Q: How does a small protein grip a site that mixes hydrophobic side chains, a strand edge and many positively charged arginines? The target is TsaE, a tRNA threonylcarbamoyladenosine biosynthesis protein from Aquificota.

Target sequence: MEALGASLARRLTGKEVICLRGDLGSGKTTFVRGLARGLGVKREYQIRSPTFTLANEYPTASGKLIHVDLYRVRDFDWSEFVGEGVVAVEWGEGELCDVEVEIEICGESGRRVRIRFRR

Starting minibinder, 63 residues: NIEHFFIVEIYDTDDELMFSILFIDVSDEDVEYAFDYLFDDAPPGKYLVYVDDNGDLFIVKIQ

Predicted starting complex, target first:
């Protein structure tokens, strides 16, 4: 999961909105940790789901990574972050999403990851 | 940790399937290498990615 996030991150221009969906424990935050690594977020920053803070910001080599989690507050207005950096939105959906990542748990140990480029 | 298997499906802007990739018994480093290679340089298709008994990585187009 982290490897996929890191690889995707190296193909970003720096202002994409990455929307992540999948059940709890499917690997959304691990994917964001990969994005952070590929964007050059320093290892001393501990990437954690911002479930209670709603959004966390991390400096990157070329701008910033904004990590949003809509699980607890689904009507949180995260559209203000669009254009400010790479925006990774756990439980995100809708027209603002440039890339959609769906993570499905398959059996006990398998995963299916669907990556959809919307623009 | 080494995942036993997982599937990555990648769709383009026309919502058409570009890649279907099955990873079997590969490390995170092998996944990153294979994904980078396939995404940047490979033709669209179905791929199998695995490591053999000698530890050699194979990226095989199967469709």
């Amino acid at each position: 999961m982290e490897a996929l996030g890191a690889s995707l991150a190296r193909r970003l221009t720096g202002k994409e909105v990455i929307c992540l969906r999948g059940d709890l424990g499917s690997g959304k935050t691990t994917f964001v940790r990969g994005l952070a690594r590929g964007l050059g977020v320093k290892r001393e920053y501990q990437i954690r789901s911002p479930t209670f803070t709603l959004a966390n910001e991390y400096p990157t080599a070329s701008g910033k990574l904004i990590h949003v989690d809509l699980y607890r507050v689904r009507d949180f207005d995260w559209s203000e972050f669009v254009g400010e950096g790479v925006v990774a939105v756990e439980w995100g959906e809708g027209e603002l999403c440039d890339v959609e990542v769906e993570i499905e748990i398959c059996g006990e140990s398998g995963r299916r990851v669907r990556i959809r480029f919307r623009r | 940790n080494i995942e036993h298997f997982f599937i990555v499906e990648i769709y383009d802007t026309d919502d058409e399937l570009m890649f279907s990739i099955l990873f079997i018994d590969v490390s995170d480093e092998d996944v990153e290498y294979a994904f980078d290679y396939l995404f940047d340089d490979a033709p669209p298709g179905k791929y199998l990615v695995y490591v053999d008994d000698n530890g050699d990585l194979f990226i095989v187009k199967i469709q």

A: The binder pairs its first strand with the target's strand and lays its first helix against a target helix. All structures and binding effects here are computed, not measured. Each candidate is built on and compared with the template, the best design so far.

Q: How does Phe35Leu, in the binder's helix, rate as a modification?

A: Beneficial, by prediction, so it enters the template. Like phenylalanine, leucine rests against target Leu4 and Ser7. The smaller hydrophobic side chain may let the partners settle differently: binder Phe5 gains contact with target Cys106, although binder Asp36 loses its salt bridge to target Arg11.

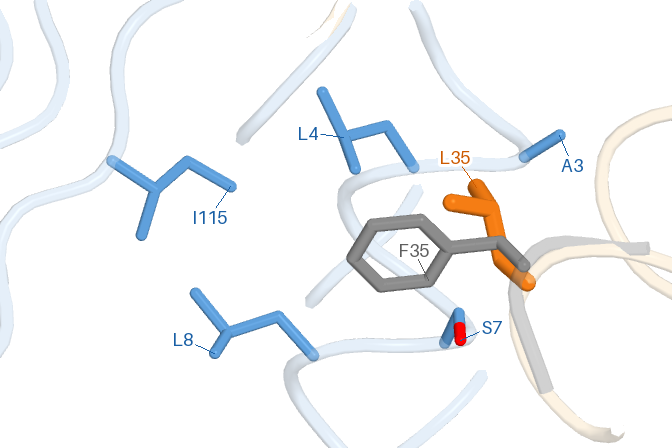
Phe35Leu with target Leu4, Ser7 and their neighbours, showing the old side chain in gray, the new in orange and the target in blue. The close-ups each come from a single predicted structure, whose polar contacts are dashed; the text goes by what most predictions agree on, which may be fewer bonds.

Q: Following Asp40Gln, further along that helix, how does the candidate compare?

A: It is predicted to bind comparably, and the template stays. Neutral glutamine gives up the salt bridge to target Arg11 and only grazes that residue, suggesting that this charge pair is dispensable.

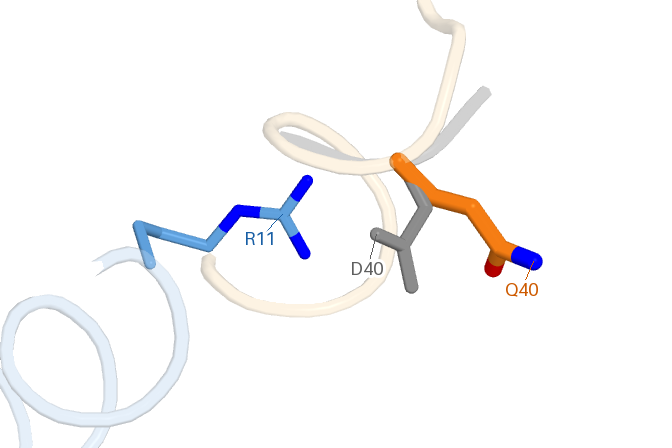
Asp40Gln with target Arg11.

Q: What do Tyr11Asp in the strand and Glu32Tyr in the helix do to the interaction?

A: They loosen it greatly in the prediction and are dropped. Binder Tyr11 has backbone hydrogen bonds to target Ile115 and Phe117 and leans on Arg116, whereas aspartate holds no lasting contact. Binder Tyr32 hydrogen-bonds to target Arg10 but lacks glutamate's salt bridges to Arg10 and Arg37. The pose also changes, and neither mutation can be blamed alone.

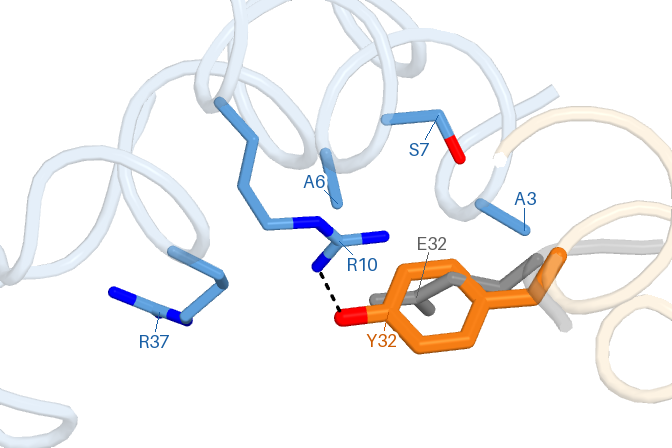
Glu32Tyr with target Ala3, Ala6, Ser7, Arg10 and Arg37.

Q: What does Phe6Met, in the strand, do to binding?

A: It enhances predicted binding and is carried forward. The ring touches target Met1, Leu4, Arg111 and Val113, while methionine keeps only Val113. A flexible hydrophobic chain may fit more easily, but the contacts do not explain the gain.

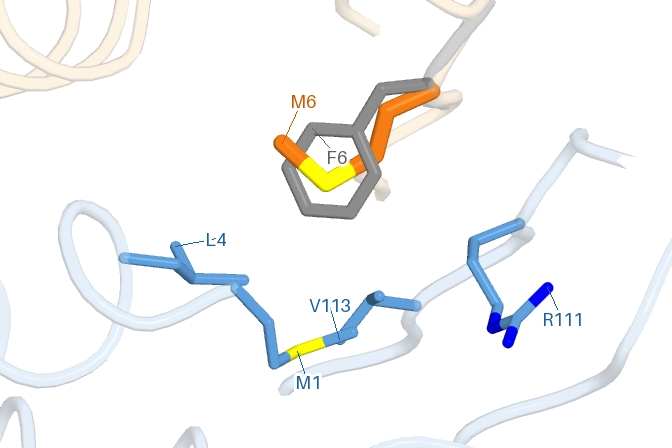
Phe6Met with target Met1, Leu4, Arg111 and Val113.

Q: How does His4Asn, in the loop before the strand, rate?

A: Neutral, by prediction, so the template keeps histidine. Either polar side chain only brushes target Ser109.

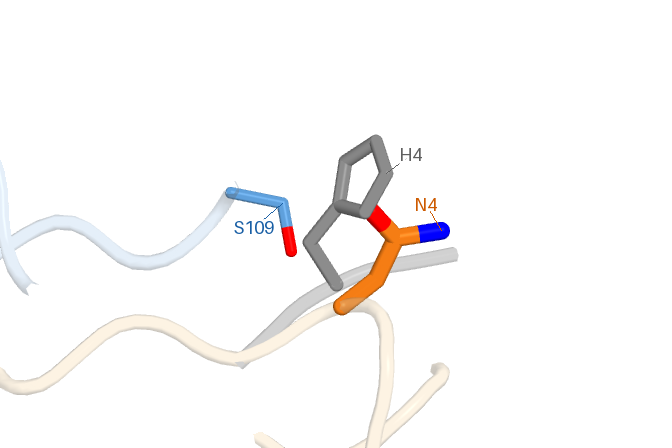
His4Asn with target Ser109.

Q: How does the candidate with Ile7Met, in the strand, compare with the template?

A: Its modelled binding is similar, and isoleucine stays. Both residues lie against target Arg112 and hydrogen-bond to target Arg111 and Val113 through the backbone, which a side-chain swap can leave intact.

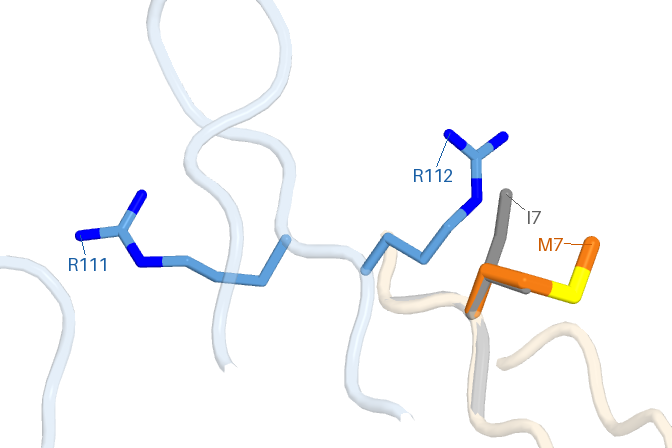
Ile7Met with target Arg111 and Arg112.

Q: What does His4Gln do to the interaction?

A: Nothing notable is predicted, and it is not kept. Even this longer amide makes only marginal contact with target Ser109.

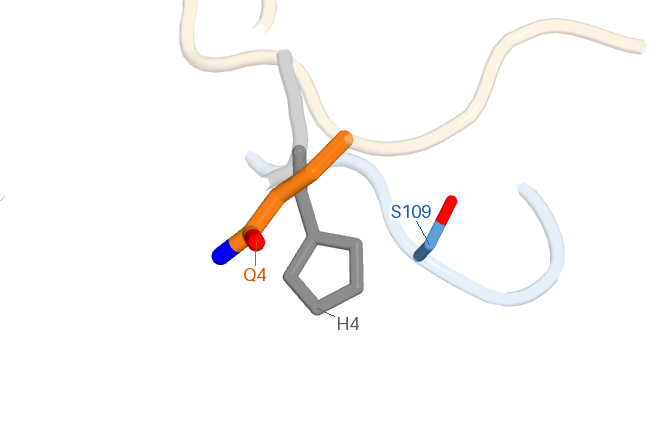
His4Gln with target Ser109.

Q: What do Tyr11Gln and Thr13Trp, in the strand and the following loop, do to binding?

A: They leave computed binding about unchanged, and the template stands. Binder Gln11 loses tyrosine's contacts, backbone pairing included. Binder Trp13 trades threonine's contacts with target Phe117 and Arg119 for a backbone hydrogen bond to Arg119. The binder sits differently, which may compensate, so losing its Tyr11 is not always costly.

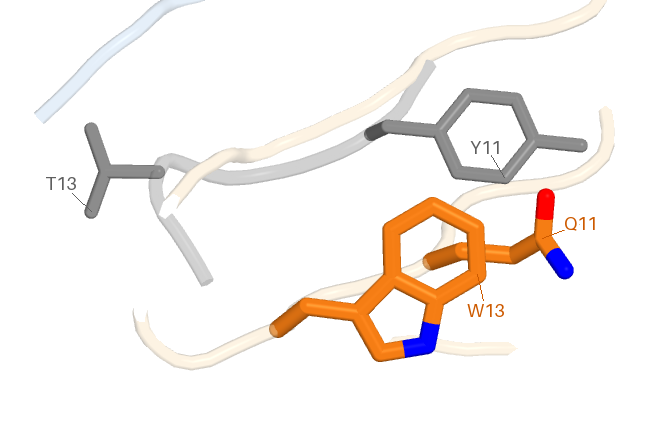
Tyr11Gln and Thr13Trp, with the old binder laid onto the new pose.

Q: How does His4Ser rate?

A: Most likely neutral, according to the prediction, so histidine remains. Little serine also just skims target Ser109, suggesting that this loop position contributes little.

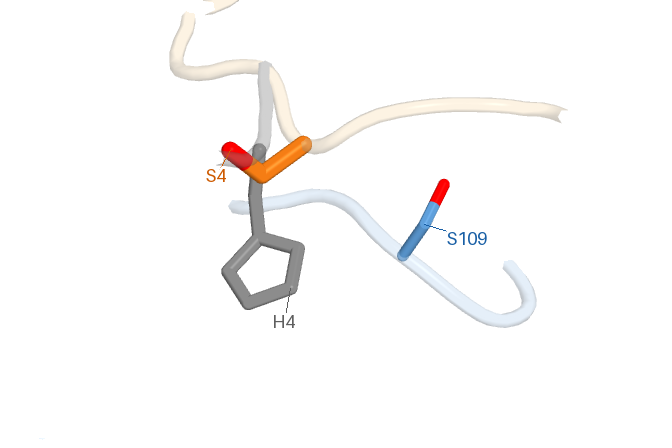
His4Ser with target Ser109.

Q: Following Asp28Glu and Val31Lys, early in the helix, how does the candidate compare?

A: It is predicted to bind better and becomes the template. Both original residues touch target Ala3. Binder Glu28 keeps that contact and adds hydrogen bonds to the backbone of target Met1, Glu2 and Ala3, while binder Lys31 scarcely reaches the target. The longer acid plausibly caps the start of the target helix, where free backbone NH groups welcome negative charge, but no candidate separates the two mutations.

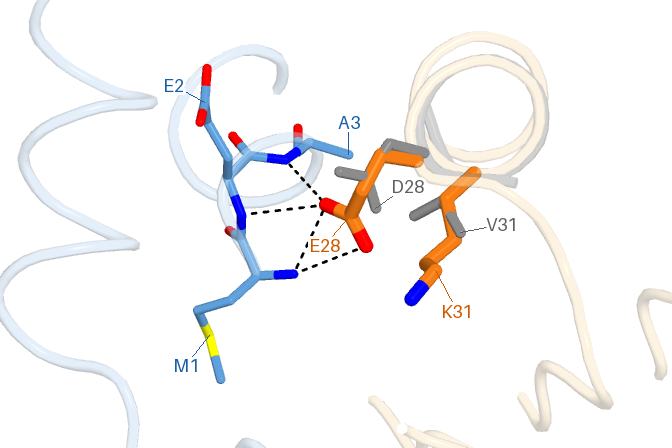
Asp28Glu and Val31Lys with target Met1, Glu2 and Ala3.

Q: What does Phe39Ile, late in the helix, do to the interaction?

A: The modelled interaction holds, and phenylalanine stays. Isoleucine keeps contact with target Arg11 but loses Ser7 and Phe117. New contacts, from binder Met6 to target Val113 and binder Leu35 to target Ala3, may offset that.

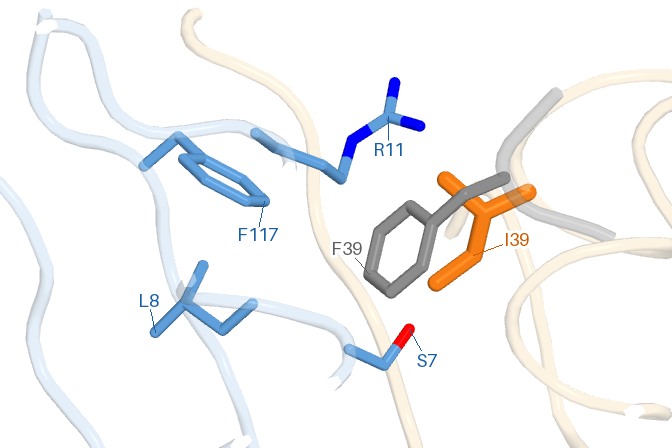
Phe39Ile with target Ser7, Leu8, Arg11 and Phe117.

Q: What does Asp40Glu do to binding?

A: It leaves predicted binding much the same and is not adopted. Although the charge is conserved, the salt bridge to target Arg11 goes, as does the one from binder Asp36. Binder Glu9 gains one to target Arg112, perhaps compensating.

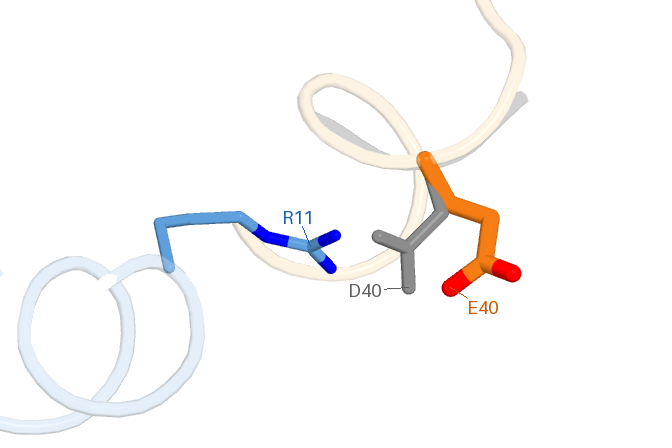
Asp40Glu with target Arg11.

Q: How does Ile2Glu, in the binder's opening loop, rate?

A: Neutral, as computed, so the template is unchanged. Hydrophobic or acidic, the residue hardly meets target Ser109. Binder Phe5 gains a backbone hydrogen bond to that serine, without evident benefit.

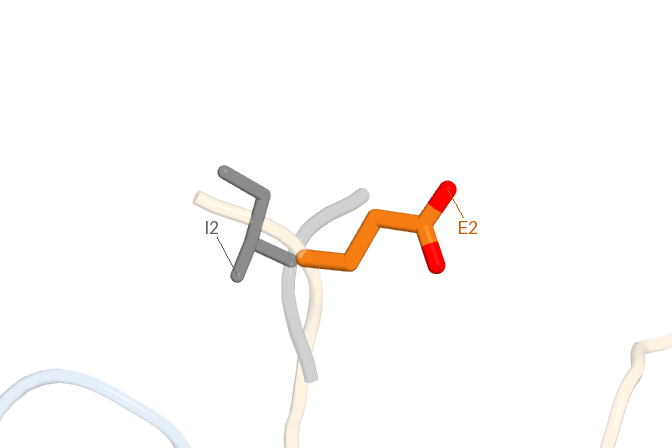
Ile2Glu in close-up, with no target residue near enough to draw.

Q: With Ile7Arg, how does the candidate compare?

A: It is expected to bind comparably, and the template keeps isoleucine. Despite its positive charge, arginine still lies against target Arg112 and preserves the backbone bonds to Arg111 and Val113. Strand pairing seems to matter more here than side-chain identity.

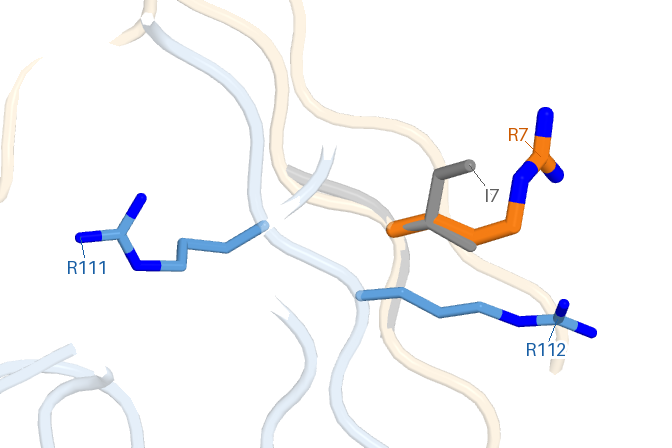
Ile7Arg with target Arg111 and Arg112.

Q: What do Phe5Thr in the strand and Glu32Ile in the helix do to the interaction?

A: They are predicted to loosen it and are set aside. Binder Thr5 keeps the backbone bond to target Arg111 but loses the ring's contacts with Cys106 and Gly110. Binder Ile32 still touches target Ala3 but cannot form salt bridges with Arg10 and Arg37. Both candidates that remove binder Glu32 fare worse, which suggests that its charge matters, though each carries another mutation.

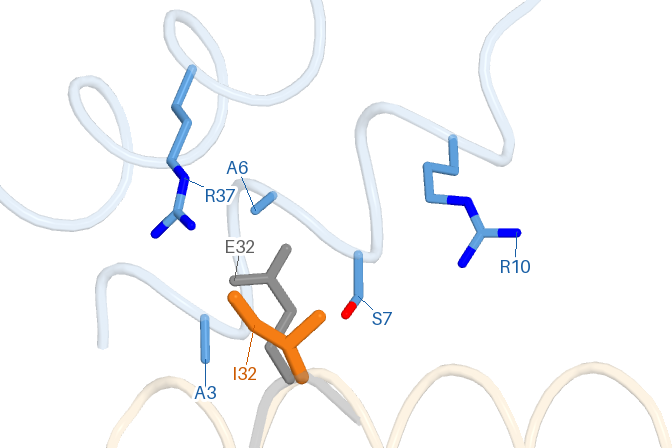
Glu32Ile with target Ala3, Ala6, Ser7, Arg10 and Arg37.

Q: What does Phe5Met do to binding?

A: It leaves modelled binding about the same, and phenylalanine stays. Methionine also keeps the backbone bond to target Arg111 while losing Cys106 and Gly110. Those contacts thus look dispensable, which points toward Glu32Ile in the previous pair, although threonine could have its own cost.

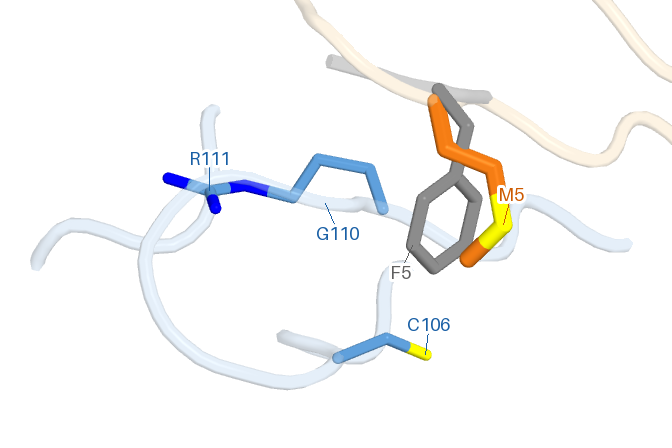
Phe5Met with target Cys106, Gly110 and Arg111.

Q: Which design ranks best overall?

A: The one carrying Phe6Met, Asp28Glu, Val31Lys and Phe35Leu. Its predicted binding is far better than the starting design's, and its interface is modelled with confidence.

Its sequence: NIEHFMIVEIYDTDDELMFSILFIDVSEEDKEYALDYLFDDAPPGKYLVYVDDNGDLFIVKIQ

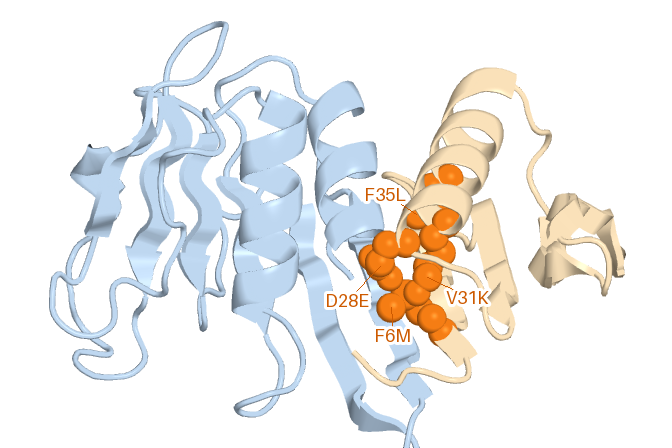
The whole final complex, with the target pale blue, the binder pale orange and side chains that differ from the start as orange spheres.

Q: What does this target want from a binder?

A: The predictions favor a strand whose backbone, at binder positions 5, 7, 9 and 11, pairs with target Arg111, Val113, Ile115 and Phe117. Alongside, hydrophobic binder Val8 and Ile10 meet target Leu4 and Phe117, though neither is varied. At binder positions 6 and 35, methionine and leucine respectively are preferred to phenylalanine.

They also favor well-placed acids: binder Glu28, introduced together with Lys31, at the start of the target helix, and binder Glu32 facing target Arg10 and Arg37. Binder Glu9, Asp15 and Asp36 pair with target arginines too, but their importance is untested. The single mutations at binder positions 2, 4, 5, 7, 39 and 40 make little predicted difference. The changes to avoid are Tyr11Asp with Glu32Tyr, and Phe5Thr with Glu32Ile, both of which take the negative charge from binder position 32.